# Side-chain swaps in a minibinder against a ribonuclease P protein

An exposed phenylalanine on a helix, beside a β-sheet and amid many arginines and lysines, marks the site studied on the ribonuclease P protein component from Synergistales. Every structure and binding outcome described here was computed, not measured.

Target sequence: MDFGFSSAKRLKSGWQFDLVFRTGRRETGALVRLLFLTKAEGPALVGVTVGKKIAGAARRTRGRRVMRESFRRLLPWIKEGTWIVASLRENALGAKADEVYADMALSLKRRGLLKAEWPGVDWNVDCRDD

Starting minibinder, 92 residues: MTPMEEIREALDEFAASETKAEVFDRAGRLKTLIFDVAMEMPDAEEYIDDVTSIQFEVLDAAEEPDEAEFRRLLRELNEELEELYDEIKAAQ

Predicted starting complex, target first:
């Protein structure tokens, strides 16, 4: 149940996922498919998935971990009221967190979902000091 | 009606879908019901991952222009949802 640095940053309820599913728009990056909506209440929230058909349990767990690590660094820069569901593509099962971060960030930037203060995709900039 | 009985009913309704609009709408309700039960379970992460990935499969099916391929995807969705239901029910 506890999946890292903040459960408050996660989509928590079936109805939230359903709303993203029913009304969300798609942005497909090279490594990650995103489904998102805007104008929700509160902070940016995320859910992640790795399809059962594309990987066994160990690789699915790794994929979720990689996406969560990438989102941990990205979430502070995502505009409030943005709910995102992210699916790792099969070609991305071996990708590193910095590659996934860059792919998601580029997708979000194309959709105008990143705050103006976002420092850019440079993974070596330490944004994780909490 | 118990949450599991609601899920069973929603699953039967989904299985009876004939159109893409029905598949889309019924999958949404079914997913919400399953998600809410799964969140209270010890293995919540795995169940939520499965439900969420099915959401993307439903989107793919809804966009499929070929009727025969749509029907194949729907059969696969039904099988996946039945398996997920059985796993959740057994863990109750």
């Amino acid at each position: 149940m506890d999946f890292g640095f903040s459960s408050a940053k996660r989509l928590k309820s079936g109805w939230q996922f359903d709303l993203v599913f029913r009304t969300g728009r798609r942005e497909t990056g090279a490594l990650v498919r995103l489904l998102f909506l805007t104008k929700a209440e509160g902070p940016a929230l995320v859910g992640v998935t790795v399809g059962k058909k594309i990987a066994g349990a160990a690789r699915r767990t790794r994929g979720r971990r990689v996406m969560r690590e990438s989102f941990r660094r990205l979430l502070p820069w995502i505009k409030e009221g943005t709910w995102i569901v992210a699916s790792l593509r099969e070609n991305a099962l071996g990708a590193k967190a910095d590659e996934v971060y860059a792919d998601m960030a580029l997708s979000l930037k194309r959709r105008g979902l990143l705050k103006a203060e976002w420092p850019g995709v440079d993974w070596n900039v330490d944004c994780r000091d909490d | 009606m118990t949450p599991m009985e609601e899920i069973r009913e929603a699953l039967d309704e989904f299985a009876a879908s004939e159109t893409k609009a029905e598949v889309f709408d019924r999958a949404g309700r079914l997913k919400t019901l399953i998600f809410d039960v799964a969140m209270e379970m010890p293995d919540a992460e795995e169940y939520i991952d499965d439900v969420t990935s099915i959401q993307f499969e439903v989107l793919d099916a809804a966009e499929e222009p070929d009727e025969a391929e749509f029907r194949r995807l729907l059969r696969e969705l039904n099988e996946e949802l039945e398996e997920l239901y059985d796993e959740i029910k057994a863990a109750q």

That phenylalanine, target F17, and the nearby F21 faced helices 2 and 3 of the starting binder. Helix 3 also crossed the target's sheet around T49, while acidic binder side chains paired with the surrounding basic residues. Each mutant was made from the best design so far and compared with it.

## 1. Mutant E6R/T32S/E63D

Binder E6 had no steady target contact, T32 rested on target G14, and E63 formed a salt bridge with target R26. With these swaps built in, the binder was predicted to be an essentially unchanged partner. R6 and S32 made no lasting contact, and D63 kept the bridge, suggesting that the touch on G14 contributed little.

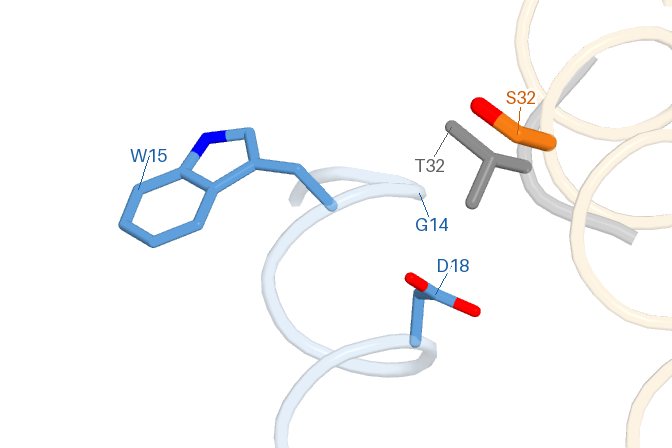
Binder swap T32S near target G14, W15 and D18, with the old side chain gray, the new one orange and target residues blue. In every panel, a dashed line is a polar contact in that particular model; a bond that most other predictions lack is treated as absent in the text.

## 2. Mutant D36K

Binder D36 hydrogen-bonded to the backbone of target G14. Under D36K, predicted affinity held steady. The lysine found no regular partner, so the hydrogen bond appeared dispensable.

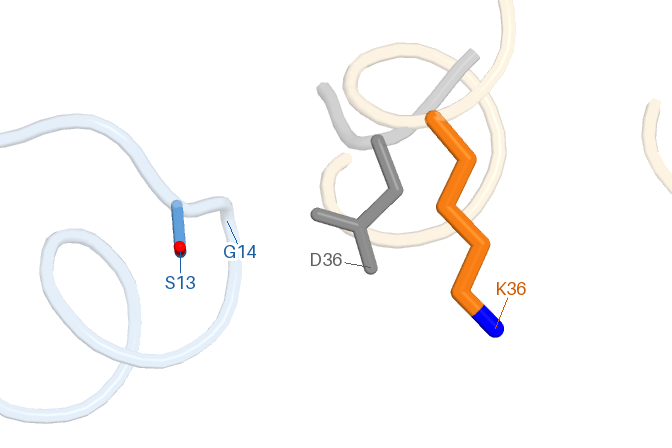
Binder swap D36K beside target S13 and G14.

## 3. Mutant E45D/Q55L/D60E

Binder E45 paired with target R64 and R68, Q55 lay against target F21, and D60 paired with target R33. The computed call was worse. The mutant could not be placed reliably on the target, so no contacts explained the loss and no single swap could be blamed.

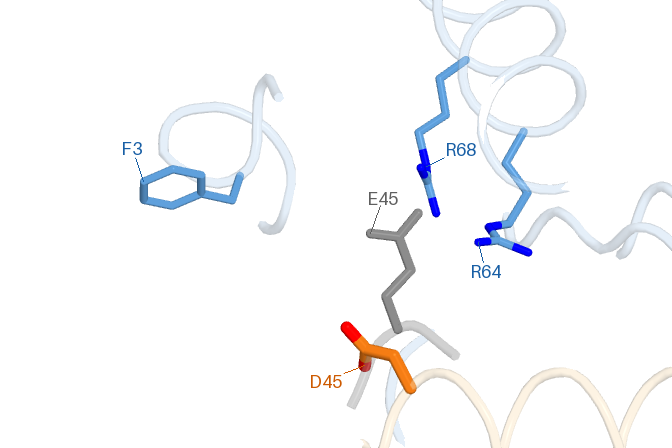
Binder swap E45D with target F3, R64 and R68.

## 4. Mutant E46D/T52F/E76K

Binder E46 and E76 formed salt bridges with target R64 and K53, respectively, while T52 touched target F17 and T49. The predicted outcome was a loss of affinity. The bound arrangement was too uncertain to assign contacts. A lysine facing target K53 may have been repelled, but the swaps were not tested separately.

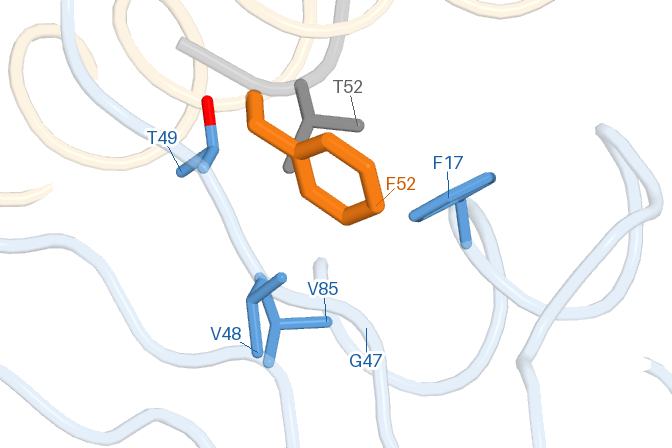
Binder swap T52F with target F17, G47, T49 and V85.

## 5. Mutant D49S

Binder D49 hydrogen-bonded to target T49 and the V50 backbone, and formed salt bridges with target R60 and R64. In the modelled complex, D49S bound more favorably than the starting design and replaced it as the best design so far.

Serine kept the hydrogen bonds and the packing against target T49 and R64, but gave up the salt bridges. A carboxylate pressed against a strand must shed water, so a small neutral hydroxyl may have made the same bonds at lower cost.

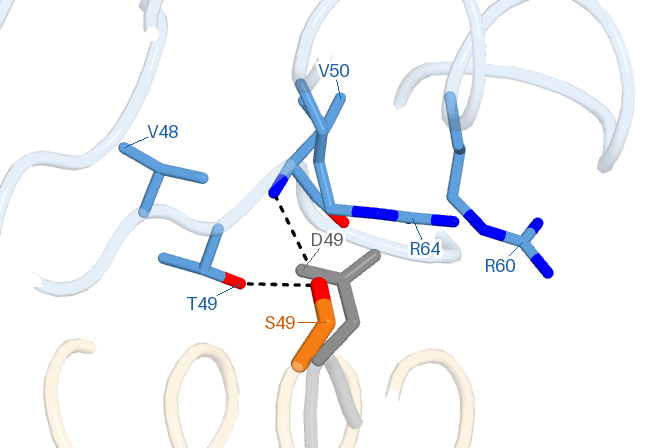
Binder swap D49S among target T49, V50, R60 and R64.

## 6. Mutant Q55A

Binder Q55 leaned on target F21. Once Q55A was introduced, the binder was predicted to be a far tighter partner, and the swap was carried forward.

Alanine touched both target F17 and F21. Elsewhere, binder D50 gained a salt bridge with target K52, and binder D25 lost its bridge to target R22. Replacing a long polar side chain with a methyl group probably let the helix settle snugly against the aromatic rings.

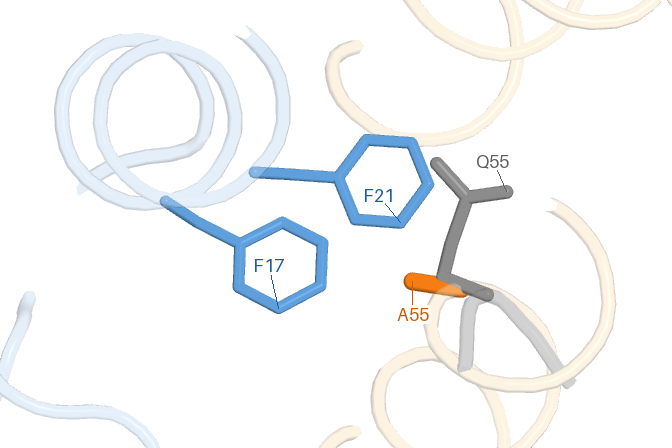
Binder swap Q55A facing target F17 and F21.

## 7. Mutant E63D

Binder E63 lay along target R26 and formed a salt bridge with it. Under E63D, computed affinity stayed about level. Aspartate lost the packing but preserved the bridge, suggesting that either acid could serve this arginine.

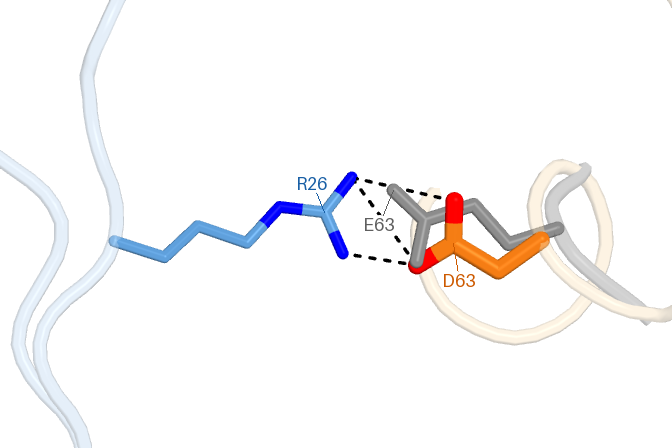
Binder swap E63D beside target R26.

## 8. Mutant K31L/T52Y/E63D

Binder K31 touched target F17 and F21, T52 touched target F17 and T49, and E63 paired with target R26. The predicted call was far better, and all three swaps joined the best design so far.

Y52 kept the threonine's partners and also reached target L11, G47 and V85. L31 rested on target F17, D63 kept its salt bridge, and binder D25 regained its bridge to target R22. The tyrosine plausibly filled space between the target's helix and sheet, while leucine removed a positive charge from an aromatic patch. E63D alone had been neutral, but the contributions of the other two swaps could not be separated here.

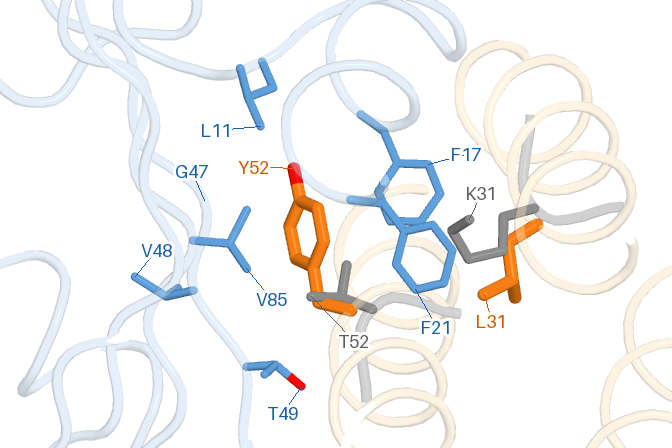
Binder swaps T52Y and K31L with target L11, F17, F21, G47, T49 and V85.

## 9. Mutant A55F

Binder A55 sat against target F17 and F21. For A55F, the prediction was a loss of affinity. The ring also reached target L35, but binder F56 lost touch with target L34, and binder L59 with target F21. Like the original glutamine, phenylalanine was probably too large for a close fit here.

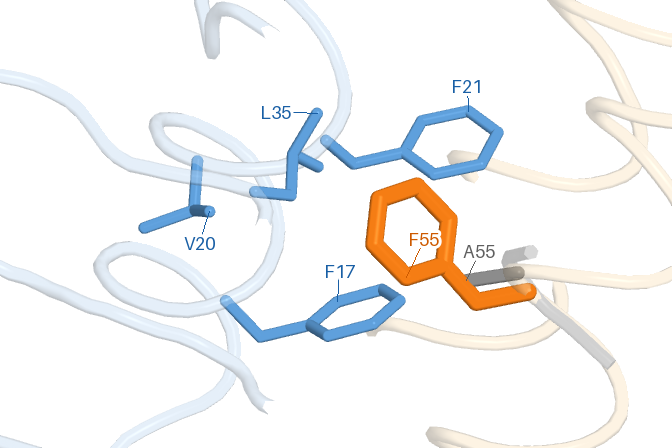
Binder swap A55F among target F17, V20, F21 and L35.

## 10. Mutant D25N

Binder D25 held target R22 through a salt bridge and a backbone hydrogen bond. In the computed complex, D25N bound less favorably than the best design so far. Asparagine still hydrogen-bonded to R22, but the salt bridge was gone and packing along binder helix 2 shifted. Because the two side chains are similar in shape, the missing charge was the likely cause.

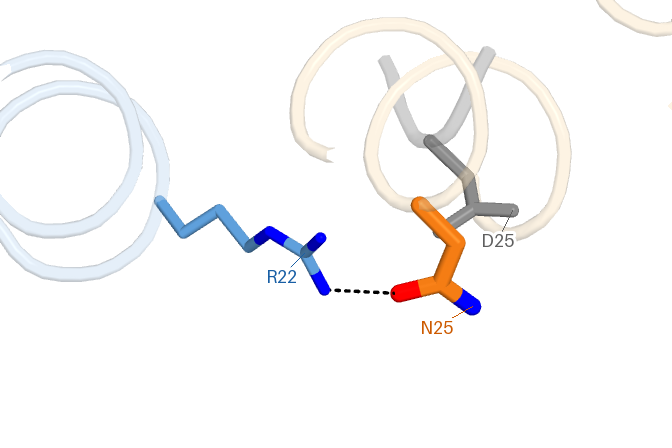
Binder swap D25N beside target R22.

## 11. Mutant Y52I

Binder Y52 contacted target L11, F17, G47, T49 and V85. With Y52I in place, the binder was expected to be a far looser partner.

Isoleucine touched target F17, F21 and T49 but no longer reached L11, G47 or V85. Binder F24 also lost its packing, and binder D25 its salt bridge. This single swap showed that position 52 mattered, probably because a short, branched side chain could not span the space that a flat ring had filled.

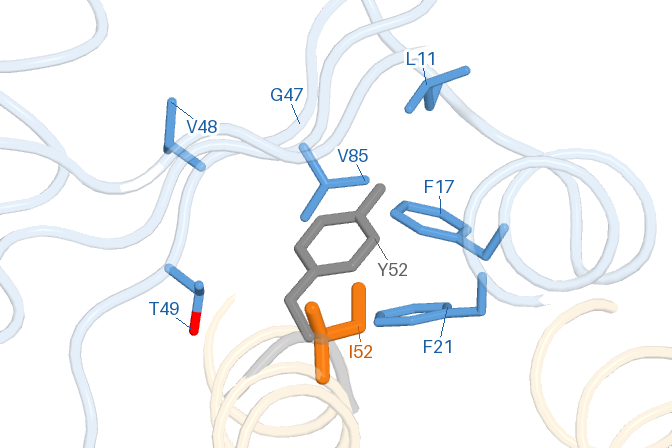
Binder swap Y52I with target L11, F17, F21, G47, T49 and V85.

## 12. Mutant L59K

Binder L59 nestled among target F21, R26 and L35. Under L59K, predicted affinity went down. Lysine still touched target F21 and L35 and added hydrogen bonds to the backbone of target F21 and R22. Those bonds apparently did not repay the cost of placing a positive charge in a hydrophobic patch bordered by arginines.

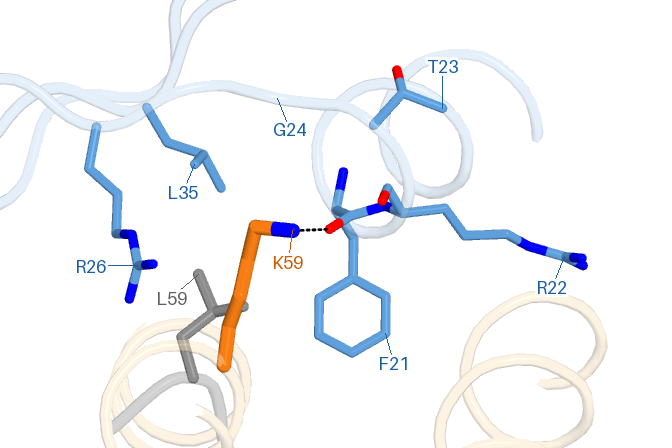
Binder swap L59K with target F21, R22, R26 and L35.

## 13. Mutant T32V/D36Y/E45W

Binder T32 touched target G14 and hydrogen-bonded to target D18, D36 bonded to the G14 backbone, and E45 paired with target R64 and R68. The computed call was far worse. No dependable bound arrangement emerged. Lost polar contacts and added bulk were both possible causes, and neither could be confirmed.

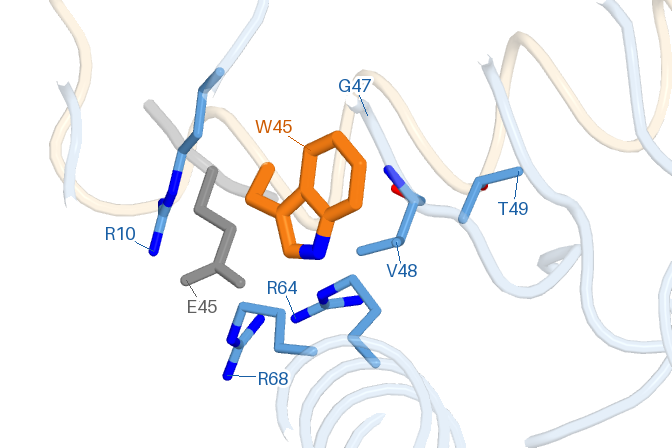
Binder swap E45W, laid onto the earlier design's pose, near target R10, T49, R64 and R68.

## 14. Mutant V51Q

Binder V51 touched target F17. The predicted outcome for V51Q was no appreciable change in affinity. Glutamine kept that contact, suggesting that this side of the ring had room for a longer, polar neighbor.

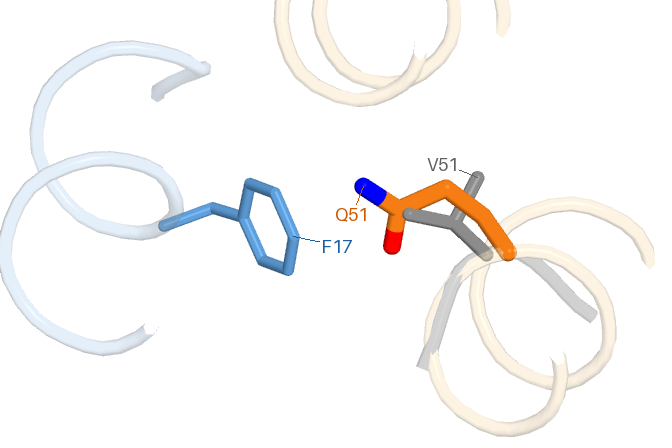
Binder swap V51Q beside target F17.

## 15. Mutant D50A

Binder D50 lay against target K52 in a salt bridge. In the modelled complex, D50A bound about as favorably as the best design so far. Alanine made no persistent contact, but binder E46 gained a bridge to target R60, which may have offset the loss.

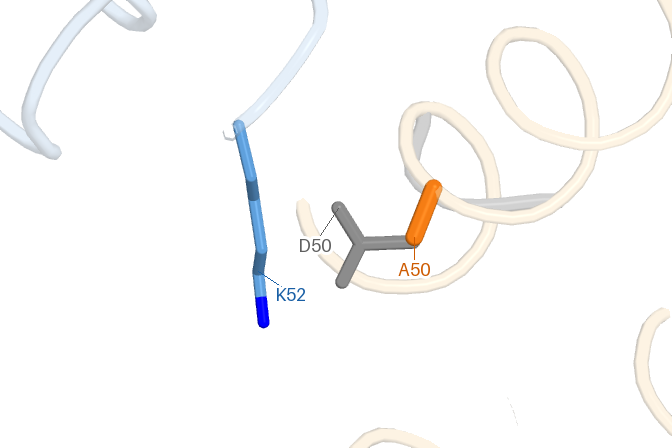
Binder swap D50A beside target K52.

## 16. Mutant D36N

Binder D36 was hydrogen-bonded to the target backbone at G14. With D36N engineered in, the binder was predicted to be neither a tighter nor a looser partner. Asparagine made the same bond, and, as with D36K, a negative charge seemed unnecessary here.

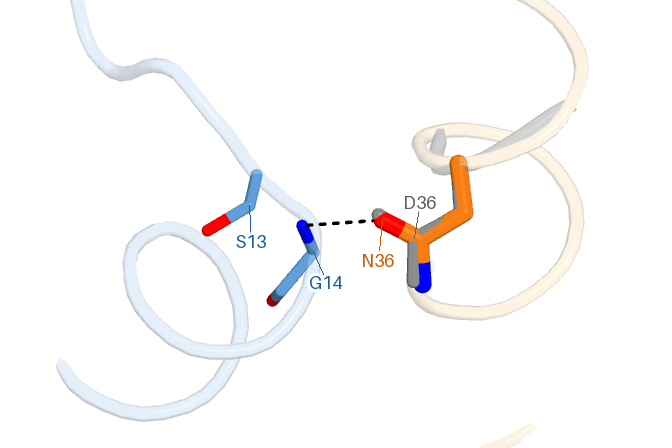
Binder swap D36N beside target S13 and G14.

## 17. Mutant F24M/F35W/E80I

Binder F24 touched target F21 and R22, F35 covered target L11 through G14 as well as F17, and E80 only grazed target K53. Under these swaps, modelled affinity held steady. M24 kept the contact with F21, W35 covered the same stretch, and I80 remained peripheral. Positions 24 and 35 appeared to accept other hydrophobic shapes.

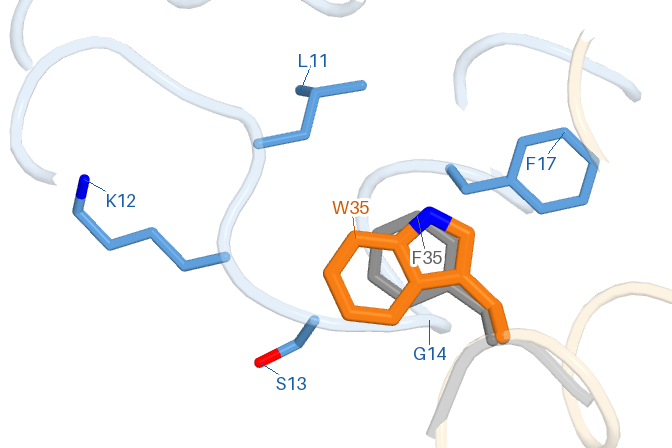
Binder swap F35W along target L11, K12, S13, G14 and F17.

## 18. Mutant F24I/F35V/Y52H

Binder F24 rested on target F21 and R22, F35 lay along target L11 through G14 and F17, and Y52 reached from target L11 and F17 to the sheet. The predicted call was no real difference.

I24 retained target F21, and V35 retained target S13, G14 and F17. H52 lost target L11 but, unlike isoleucine, still reached G47 and V85. This was consistent with a flat ring being useful at position 52, although the accompanying swaps limited the inference.

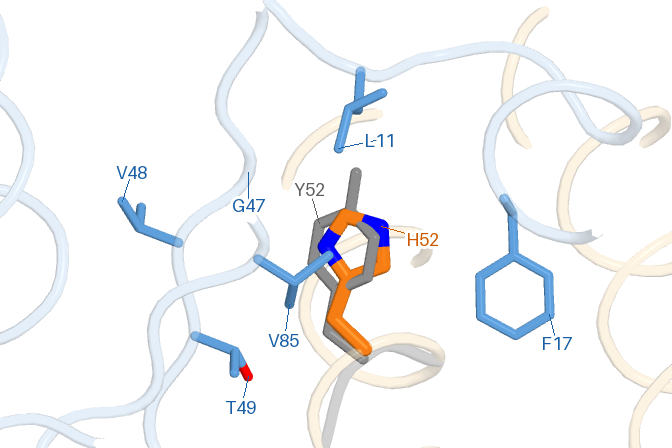
Binder swap Y52H with target L11, F17, G47, T49 and V85.

## 19. Mutant D25E/S53E/D63E

Binder D25 and D63 paired with target R22 and R26, respectively, while S53 only brushed target T49, G51 and K52. The computed outcome was a loss of affinity.

E25 made only glancing contact with R22, whereas E63 kept its bridge. E53 paired with target R33, hydrogen-bonded to target T49 and S87, and touched target V50 and G51, while binder F56 lost contact with T49. Either the weakened hold on R22 or the burial of an acid against the sheet could have outweighed the new bonds.

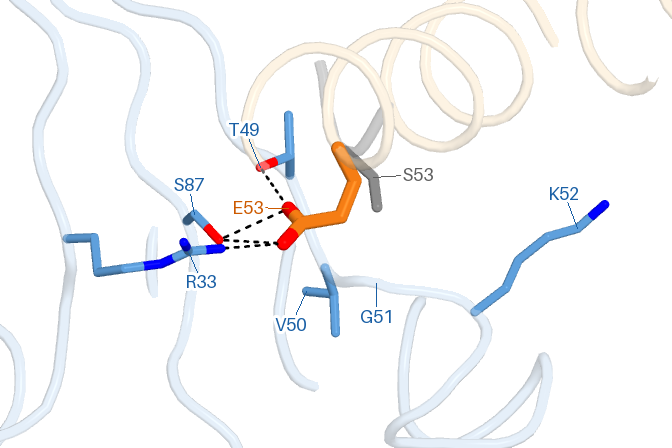
Binder swap S53E with target R33, T49, V50, G51 and S87.

## What the predictions favor for this target

The best design overall was mutant 8, which carried K31L/D49S/T52Y/Q55A/E63D. It was predicted to bind far better than the starting design, with a confidently modelled interface.

Final sequence: MTPMEEIREALDEFAASETKAEVFDRAGRLLTLIFDVAMEMPDAEEYISDVYSIAFEVLDAADEPDEAEFRRLLRELNEELEELYDEIKAAQ

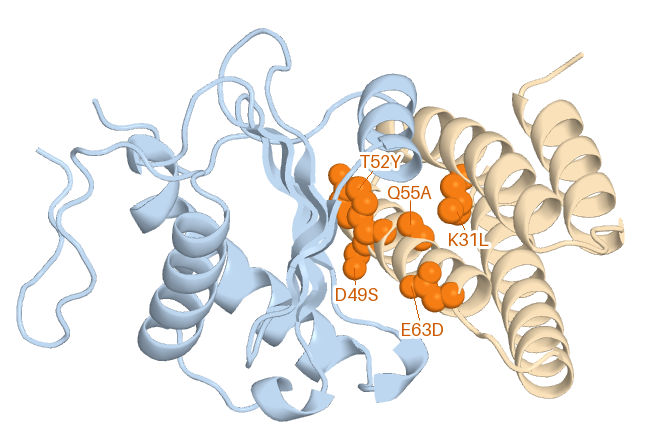
The whole final complex, with the target pale blue, the binder pale orange and side chains that differ from the start as orange spheres.

The predictions favored a closely fitted binder helix 3 across target F17, F21 and the adjoining sheet. They preferred a ring at binder position 52 that reached target G47 and V85, such as tyrosine, with histidine tolerated in one combination. Alanine suited position 55, leucine suited 59, and a small neutral hydrogen-bonding residue suited 49. Binder F56 also lay across the sheet but was never varied, and L31 was never tested alone.

Around this core, the models favored aspartate at binder position 25, facing target R22, and accepted either acid at 63. Binder E45 seemed prudent to keep, since both mutants that changed it fared worse, though each carried other swaps. Binder positions 36, 50 and 51 were permissive, and 24 and 35 accepted other hydrophobic residues.

The choices to avoid in the binder were bulk at 55, a short branched side chain at 52, lysine at 59 and loss of the charge at 25. Even on this basic surface, an extra salt bridge or hydrogen bond did not reliably improve predicted binding when it placed a charge in the packed center.